Substitutions in a minibinder against a DUF6673 family protein

The target was a DUF6673 family protein from Paraclostridium bifermentans.

Target sequence: MIKINGVELEFDAYDADQIEKIEKVSKKIDEIDIPEGSSWSQIIRLRCEGIFNFFDTVFGEGTAYKVFEGKANLTKCNLILADFLDQAGEEIKKTNEEMDKRFNKFSPNRAQRRAKK

Starting binder sequence: SKEKLQEAFERFVEKVKEAPPEEFGKLLLDFQDEIFNSEEFKDVSKKDLHKTFFKATYVAISRLLQ

The two are predicted to dock like this:
Amino acid sequence: MIKINGVELEFDAYDADQIEKIEKVSKKIDEIDIPEGSSWSQIIRLRCEGIFNFFDTVFGEGTAYKVFEGKANLTKCNLILADFLDQAGEEIKKTNEEMDKRFNKFSPNRAQRRAKK
Amino acid sequence: SKEKLQEAFERFVEKVKEAPPEEFGKLLLDFQDEIFNSEEFKDVSKKDLHKTFFKATYVAISRLLQ
């Protein structure tokens, strides 16, 4: 469970459906085009809308409205995405540590299972 | 220059590859500060800076799950 700007979001790095959504929508961020001559406000909207689409695709329609309060603010969008990355990374770390504790009950084959990770 | 921007991006990618996942958000913000606030990139168009940052965002998210 991650909390972003007061909104609780369910993140599970081992949920195949959620991970597939994250992979697909994150690639769309890389694919955002910036037309020649774009104004500053247009660039802000392109970035923020990409991030809104990320949260709505991964966590459900309406999520970005709750998190960003209807505001296409470049600084807020970038900070909130970074906060998500930090919290998601921490959740992955915690889950991996819990799995390691459980698997360490079993004897020396642990190294082979880790090599496939 | 655009070449210097590409070099900075490649250094960012290496940092993400070497860092634990809980540091990726900080690395992304550090990269943002470097490319938008450094004198080194004052001659680079806003389009190129933002496109590079979009790519960096994708790299951070995609590496998080590896």

All structures and binding effects described here were predicted by computation, and none was measured.

1. The first design carried F54H and I61K, both in the binder's third helix. F54 had packed against target I29, I32, I34 and R47, and I61 against target S26, F54 and L85. The design was predicted to bind far more weakly than its parent, the starting binder. No reliable bound structure emerged, so new contacts could not be assigned. Placing a charged lysine beside hydrophobic target residues may have been costly, but its effect was not separated from the histidine's.

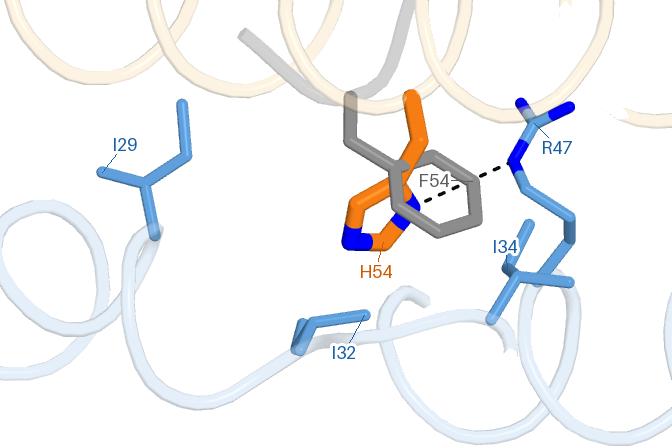
F54H near target I29, I32, I34 and R47, with the old side chain in gray, the new one in orange and target residues in blue. The close-ups each come from a single predicted structure, whose polar contacts are dashed; a bond that most other predictions lack is treated as absent in the text.

2. K26N and L28V altered the binder's second helix. The backbone of K26 had hydrogen-bonded to target D86, while L28 had only grazed target L81 and L85. This design came out far behind in the prediction, again without a dependable model of the complex. The old contacts did not explain so large a loss. Asparagine and valine both favor helices less than the residues they replaced, so the helix itself may have suffered.

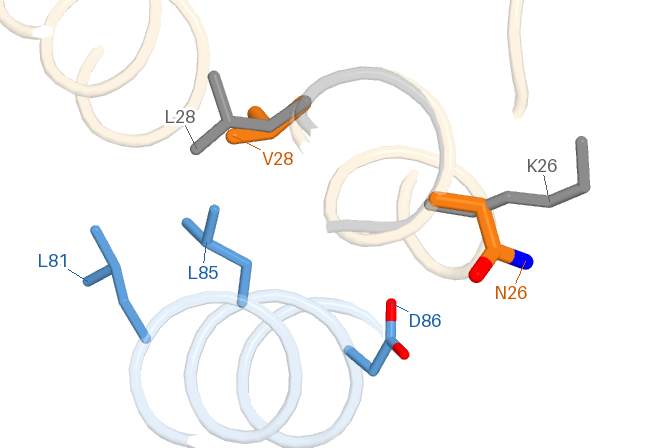
L28V and K26N with target L81, L85 and D86.

3. Next came L29M and Y58E. Binder L29, in the second helix, had rested on target L79 and A82, and Y58, in the third, on target S26, K27 and D30. The pair was expected to reduce affinity. M29 kept the leucine's partners and added target N78, which binder Q32 no longer touched. E58 lost target K27 and put a negative charge close to target D30, making repulsion a plausible cause.

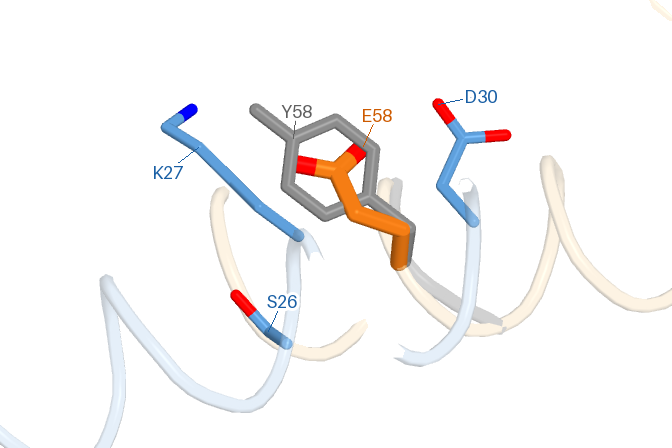
Y58E with target S26, K27 and D30.

4. E22Y was combined with F54N. Binder E22, in the second helix, had formed a salt bridge with target K93 but also lay against the like-charged target E90. Binder F54 had covered target I29, I32, I34 and R47. The design was predicted to bind more tightly and became the parent. Y22 packed on target G89, E90 and K93, while N54 touched target I29 and hydrogen-bonded to target R47. Binder K51 lost its hydrogen bond to the backbone of target I32. Relief of charge repulsion and the new bond to arginine could each have helped offset the lost contacts.

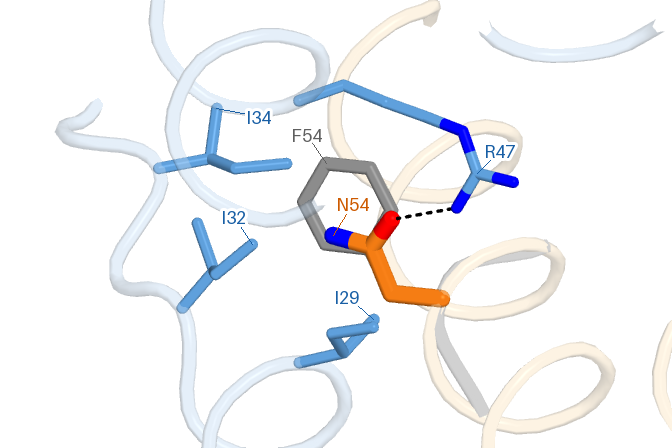
F54N with target I29, I32, I34 and R47.

5. The new parent received Y22F and I61E. Binder Y22 had lain across target G89, E90 and K93, and I61 against target S26, F54 and L85. In the prediction, this design fell far behind. F22 preserved the tyrosine's contacts, whereas E61 retained only target F54, and nearby packing shifted. Together with design 1, this suggested that a charge was poorly suited to the largely hydrophobic surroundings of position 61.

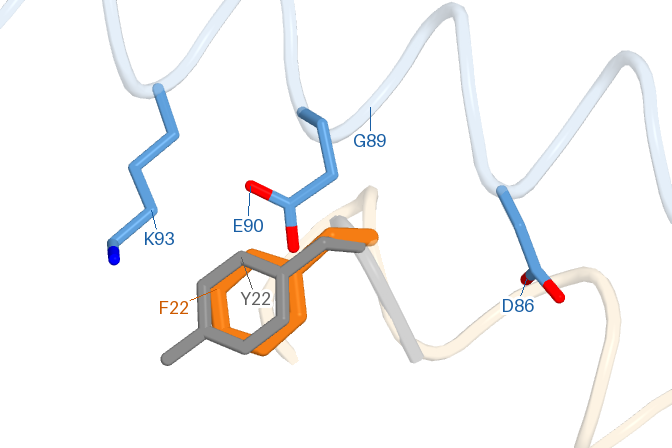
Y22F with target D86, G89, E90 and K93.

6. L29F and L64F replaced leucines with aromatic residues. Binder L29 had contacted target L79 and A82, and L64, near the end of the third helix, target A88 and I92. Much weaker binding was predicted. F29 lost target A82, while F64 kept its partners and reached target L85 as well. Either rigid ring may have fitted poorly against the target helix, despite the added contact.

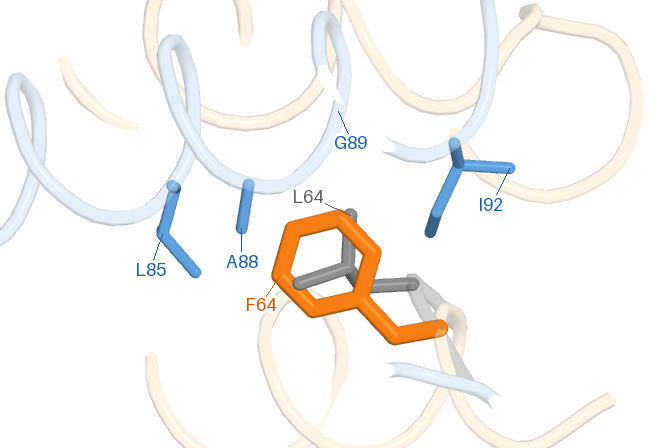
L64F with target L85, A88, G89 and I92.

7. This design paired F53Y with L64H. Binder F53, in the third helix, had packed on target R47 and N78, and L64 on target A88 and I92. The substitutions were expected to reduce affinity sharply. Y53 and binder Q32 both lost target N78. H64 touched target L85, A88 and I92 and hydrogen-bonded to the backbone of target L85 and G89. Those bonds may not have repaid the cost of placing a polar ring on a hydrophobic patch.

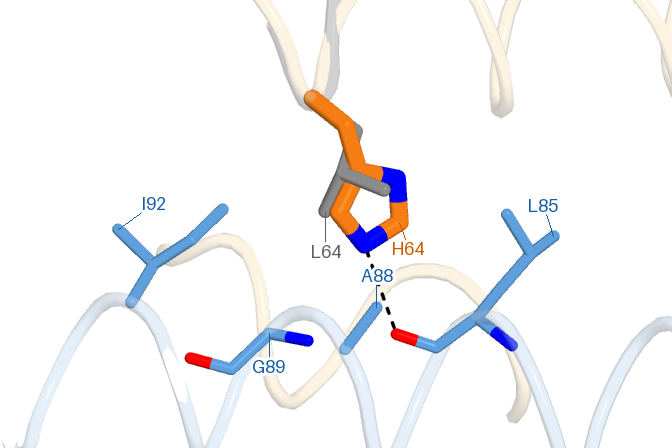
L64H with target L85, A88, G89 and I92.

8. F53Y appeared again, now with T57A. Binder F53 had touched target R47 and N78, while T57, a helical turn away, had packed on target I29 and hydrogen-bonded to target R47. The design came out behind its parent in the prediction. Y53 stayed on target R47 and, like binder Q32, formed a hydrogen bond to target N78. A57 made only glancing contact with target I29 and L81. Losing the threonine's bond and packing was a plausible cause, though the tyrosine could have contributed.

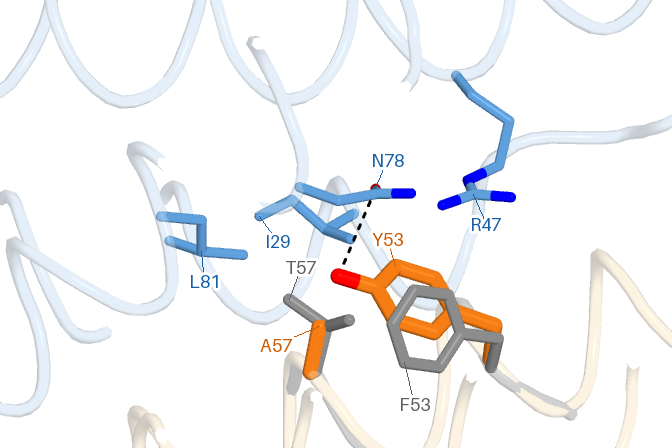
F53Y and T57A with target I29, R47, N78 and L81.

9. N54G and L65H were made together. Binder N54 had touched target I29 and hydrogen-bonded to target R47, and L65, near the binder's C-terminus, had packed on target I19, I22 and E23. The result was predicted to bind far more weakly. G54 scarcely reached target I32 and R47, H65 kept only target I19, and binder K26 lost its backbone bond to target D86. Glycine probably loosened the helix besides removing a hydrogen bond, and histidine probably matched the isoleucines less well than leucine.

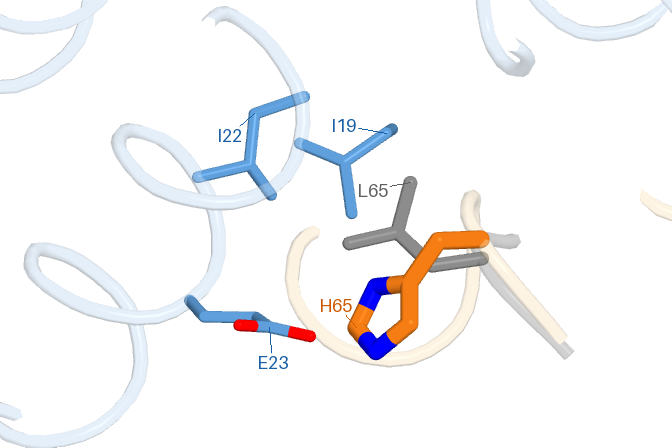
L65H with target I19, I22 and E23.

10. The substitutions here were K46L and L64I. Binder K46 had leaned on target W40, and L64 on target A88 and I92. A large drop in affinity was expected. L46 only brushed target W40 and I43, while I64 contacted target L85 and A88 but lost I92. Isoleucine is as hydrophobic as leucine but branches closer to the backbone, so shape may have mattered at position 64.

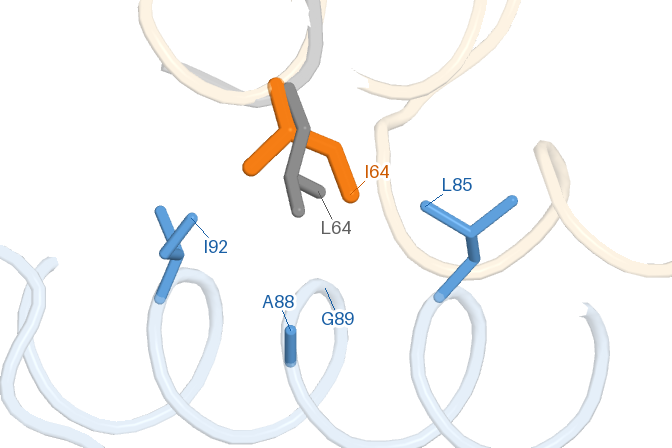
L64I with target L85, A88, G89 and I92.

11. K46L was then paired with K51E, also in the third helix. Binder K46 had touched target W40, and K51 target I34. Predicted binding was essentially unchanged, and the parent was kept. L46 packed on target I43. E51 stayed on target I34 and hydrogen-bonded to its backbone, but sat near the like-charged target D33, and binder K47 lost its salt bridge to target E36. Gains and losses may have cancelled. The tolerance of K46L here pointed toward L64I as the problem in design 10.

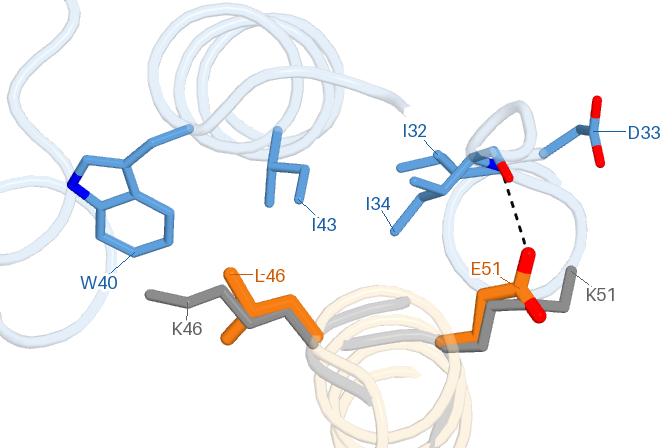
K51E and K46L with target I32, D33, I34, W40 and I43.

12. K55H and Y58T changed neighboring turns of the third helix. Binder K55 had lightly touched target D30, and Y58 had packed on target S26, K27 and D30. The design came out level in the prediction and was not carried forward. H55 hydrogen-bonded to target D30, and T58 to the backbone of target S26 and D30. These polar contacts may have compensated for lost packing on target K27 and between binder I61 and target L85.

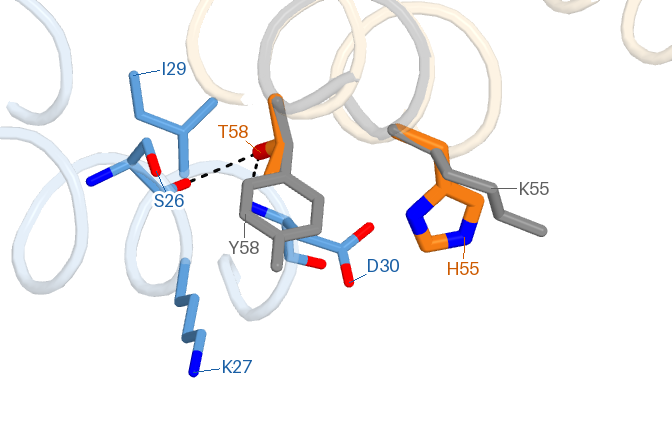
Y58T and K55H with target S26, K27, I29 and D30.

13. L29R was introduced with K46L. Binder L29 had rested on target L79 and A82, and K46 on target W40. Little change in affinity was expected, so the parent stayed. L46 remained on target W40. R29 gave up target L79, kept A82 and formed a salt bridge with target D86, which lost its hydrogen bonds to the backbone of binder G25 and K26. The arginine seemed to trade one way of holding the aspartate for another.

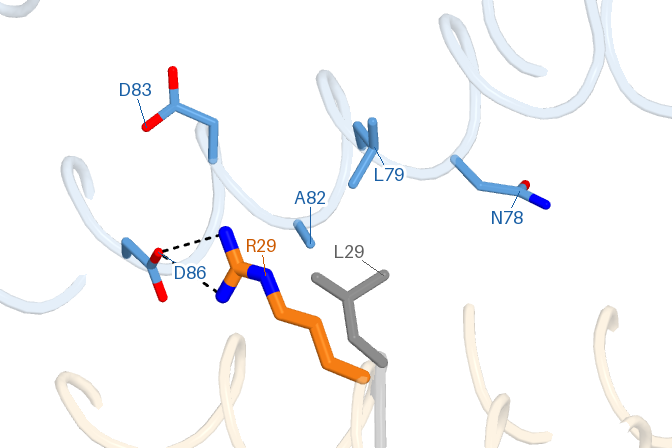
L29R with target N78, L79, A82, D83 and D86.

14. Y22E restored the starting glutamate, alongside Y58F. Binder Y22 had covered target G89, E90 and K93, and Y58 target S26, K27 and D30. The design was predicted to bind about as tightly as the parent, which was retained. E22 regained its salt bridge with target K93, and F58 kept the tyrosine's partners. Neither tyrosine appeared essential. This hinted that F54N mattered in design 4, although Y58F prevented a clean comparison.

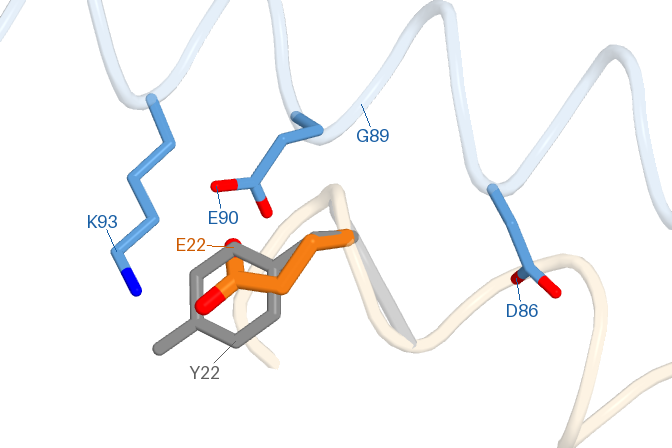
Y22E with target D86, G89, E90 and K93.

15. H50M and Y58R both lay in the third helix. Binder H50 had packed on target W40 and I43, and Y58 on target S26, K27 and D30. The pair was expected to enhance affinity, and this design became the parent. M50 kept the histidine's partners and extended to target I34, R47 and L74, while binder F36 gained contact with target W40. R58 preserved the tyrosine's contacts and added a salt bridge to target D30, where glutamate had brought a like charge. Flexible methionine probably filled the hydrophobic pocket better, and arginine complemented the aspartate, but neither was tested alone.

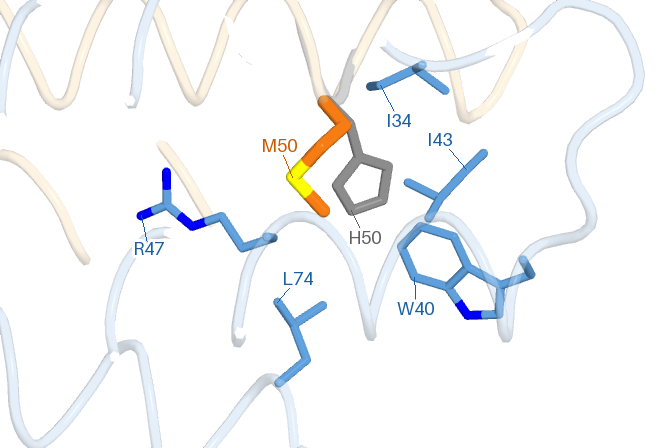
H50M with target I34, W40, I43, R47 and L74.

16. F53L and R63Y were made in that parent's third helix. Binder F53 had packed on target R47 and N78, whereas R63 had no persistent target contact. The prediction showed no clear difference, and neither substitution was kept. L53 held target R47 but lost N78, binder Y22 lost target G89, and Y63 did not engage the target steadily either. A smaller hydrophobic residue apparently sufficed at position 53.

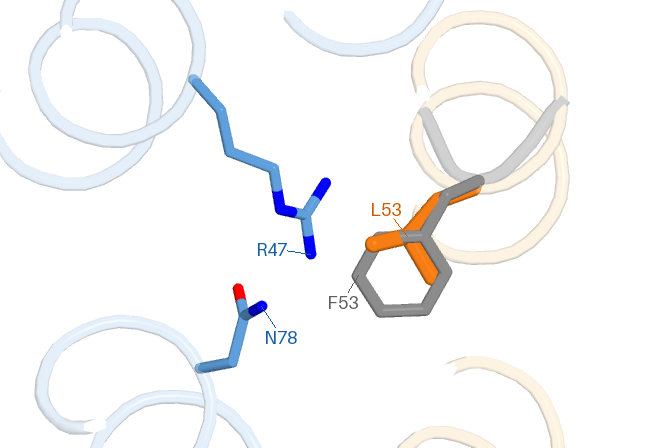
F53L with target R47 and N78.

Design 15 was the best overall, carrying E22Y, H50M, F54N and Y58R. It was predicted to bind far more tightly than the starting binder, with a confidently modelled interface.

Final binder sequence: SKEKLQEAFERFVEKVKEAPPYEFGKLLLDFQDEIFNSEEFKDVSKKDLMKTFNKATRVAISRLLQ

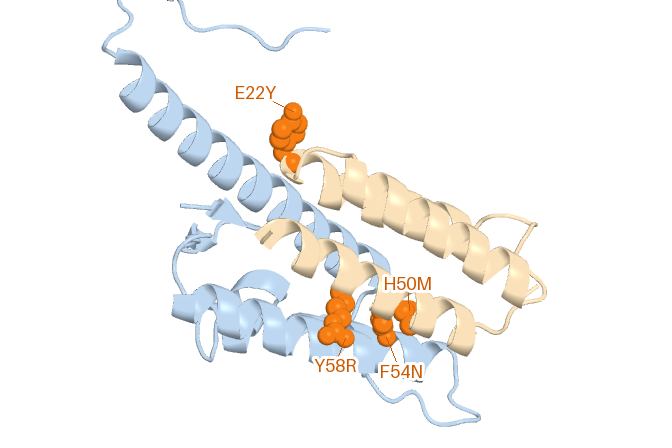
The final complex, with the target in pale blue, the binder in pale orange and side chains that differ from the start as orange spheres.

Because substitutions came in pairs, preferences at single positions remained inferences. The predictions favored a binder whose third helix carried most of the interface, with hydrophobic residues at its end: I61 against target F54, L64 against target A88 and I92, and L65 against target I19 and I22. Charges at 61, rings or isoleucine at 64, and histidine at 65 all occurred in designs predicted to bind far more weakly.

Earlier in that helix, the predictions favored methionine at 50 among target I34, W40, I43 and L74, and phenylalanine or leucine, rather than tyrosine, at 53. They also favored asparagine at 54 and threonine at 57, both hydrogen-bonding to target R47, over glycine and alanine respectively. At 58, arginine facing target D30 was favored, neutral residues were tolerated, and glutamate appeared best avoided.

In the binder's second helix, the predictions favored keeping K26 and L28, with leucine or arginine rather than phenylalanine at 29, beside target A82. Position 22 accepted tyrosine or glutamate against target K93, and binder positions 46, 51, 55 and 63 also appeared to allow some variation.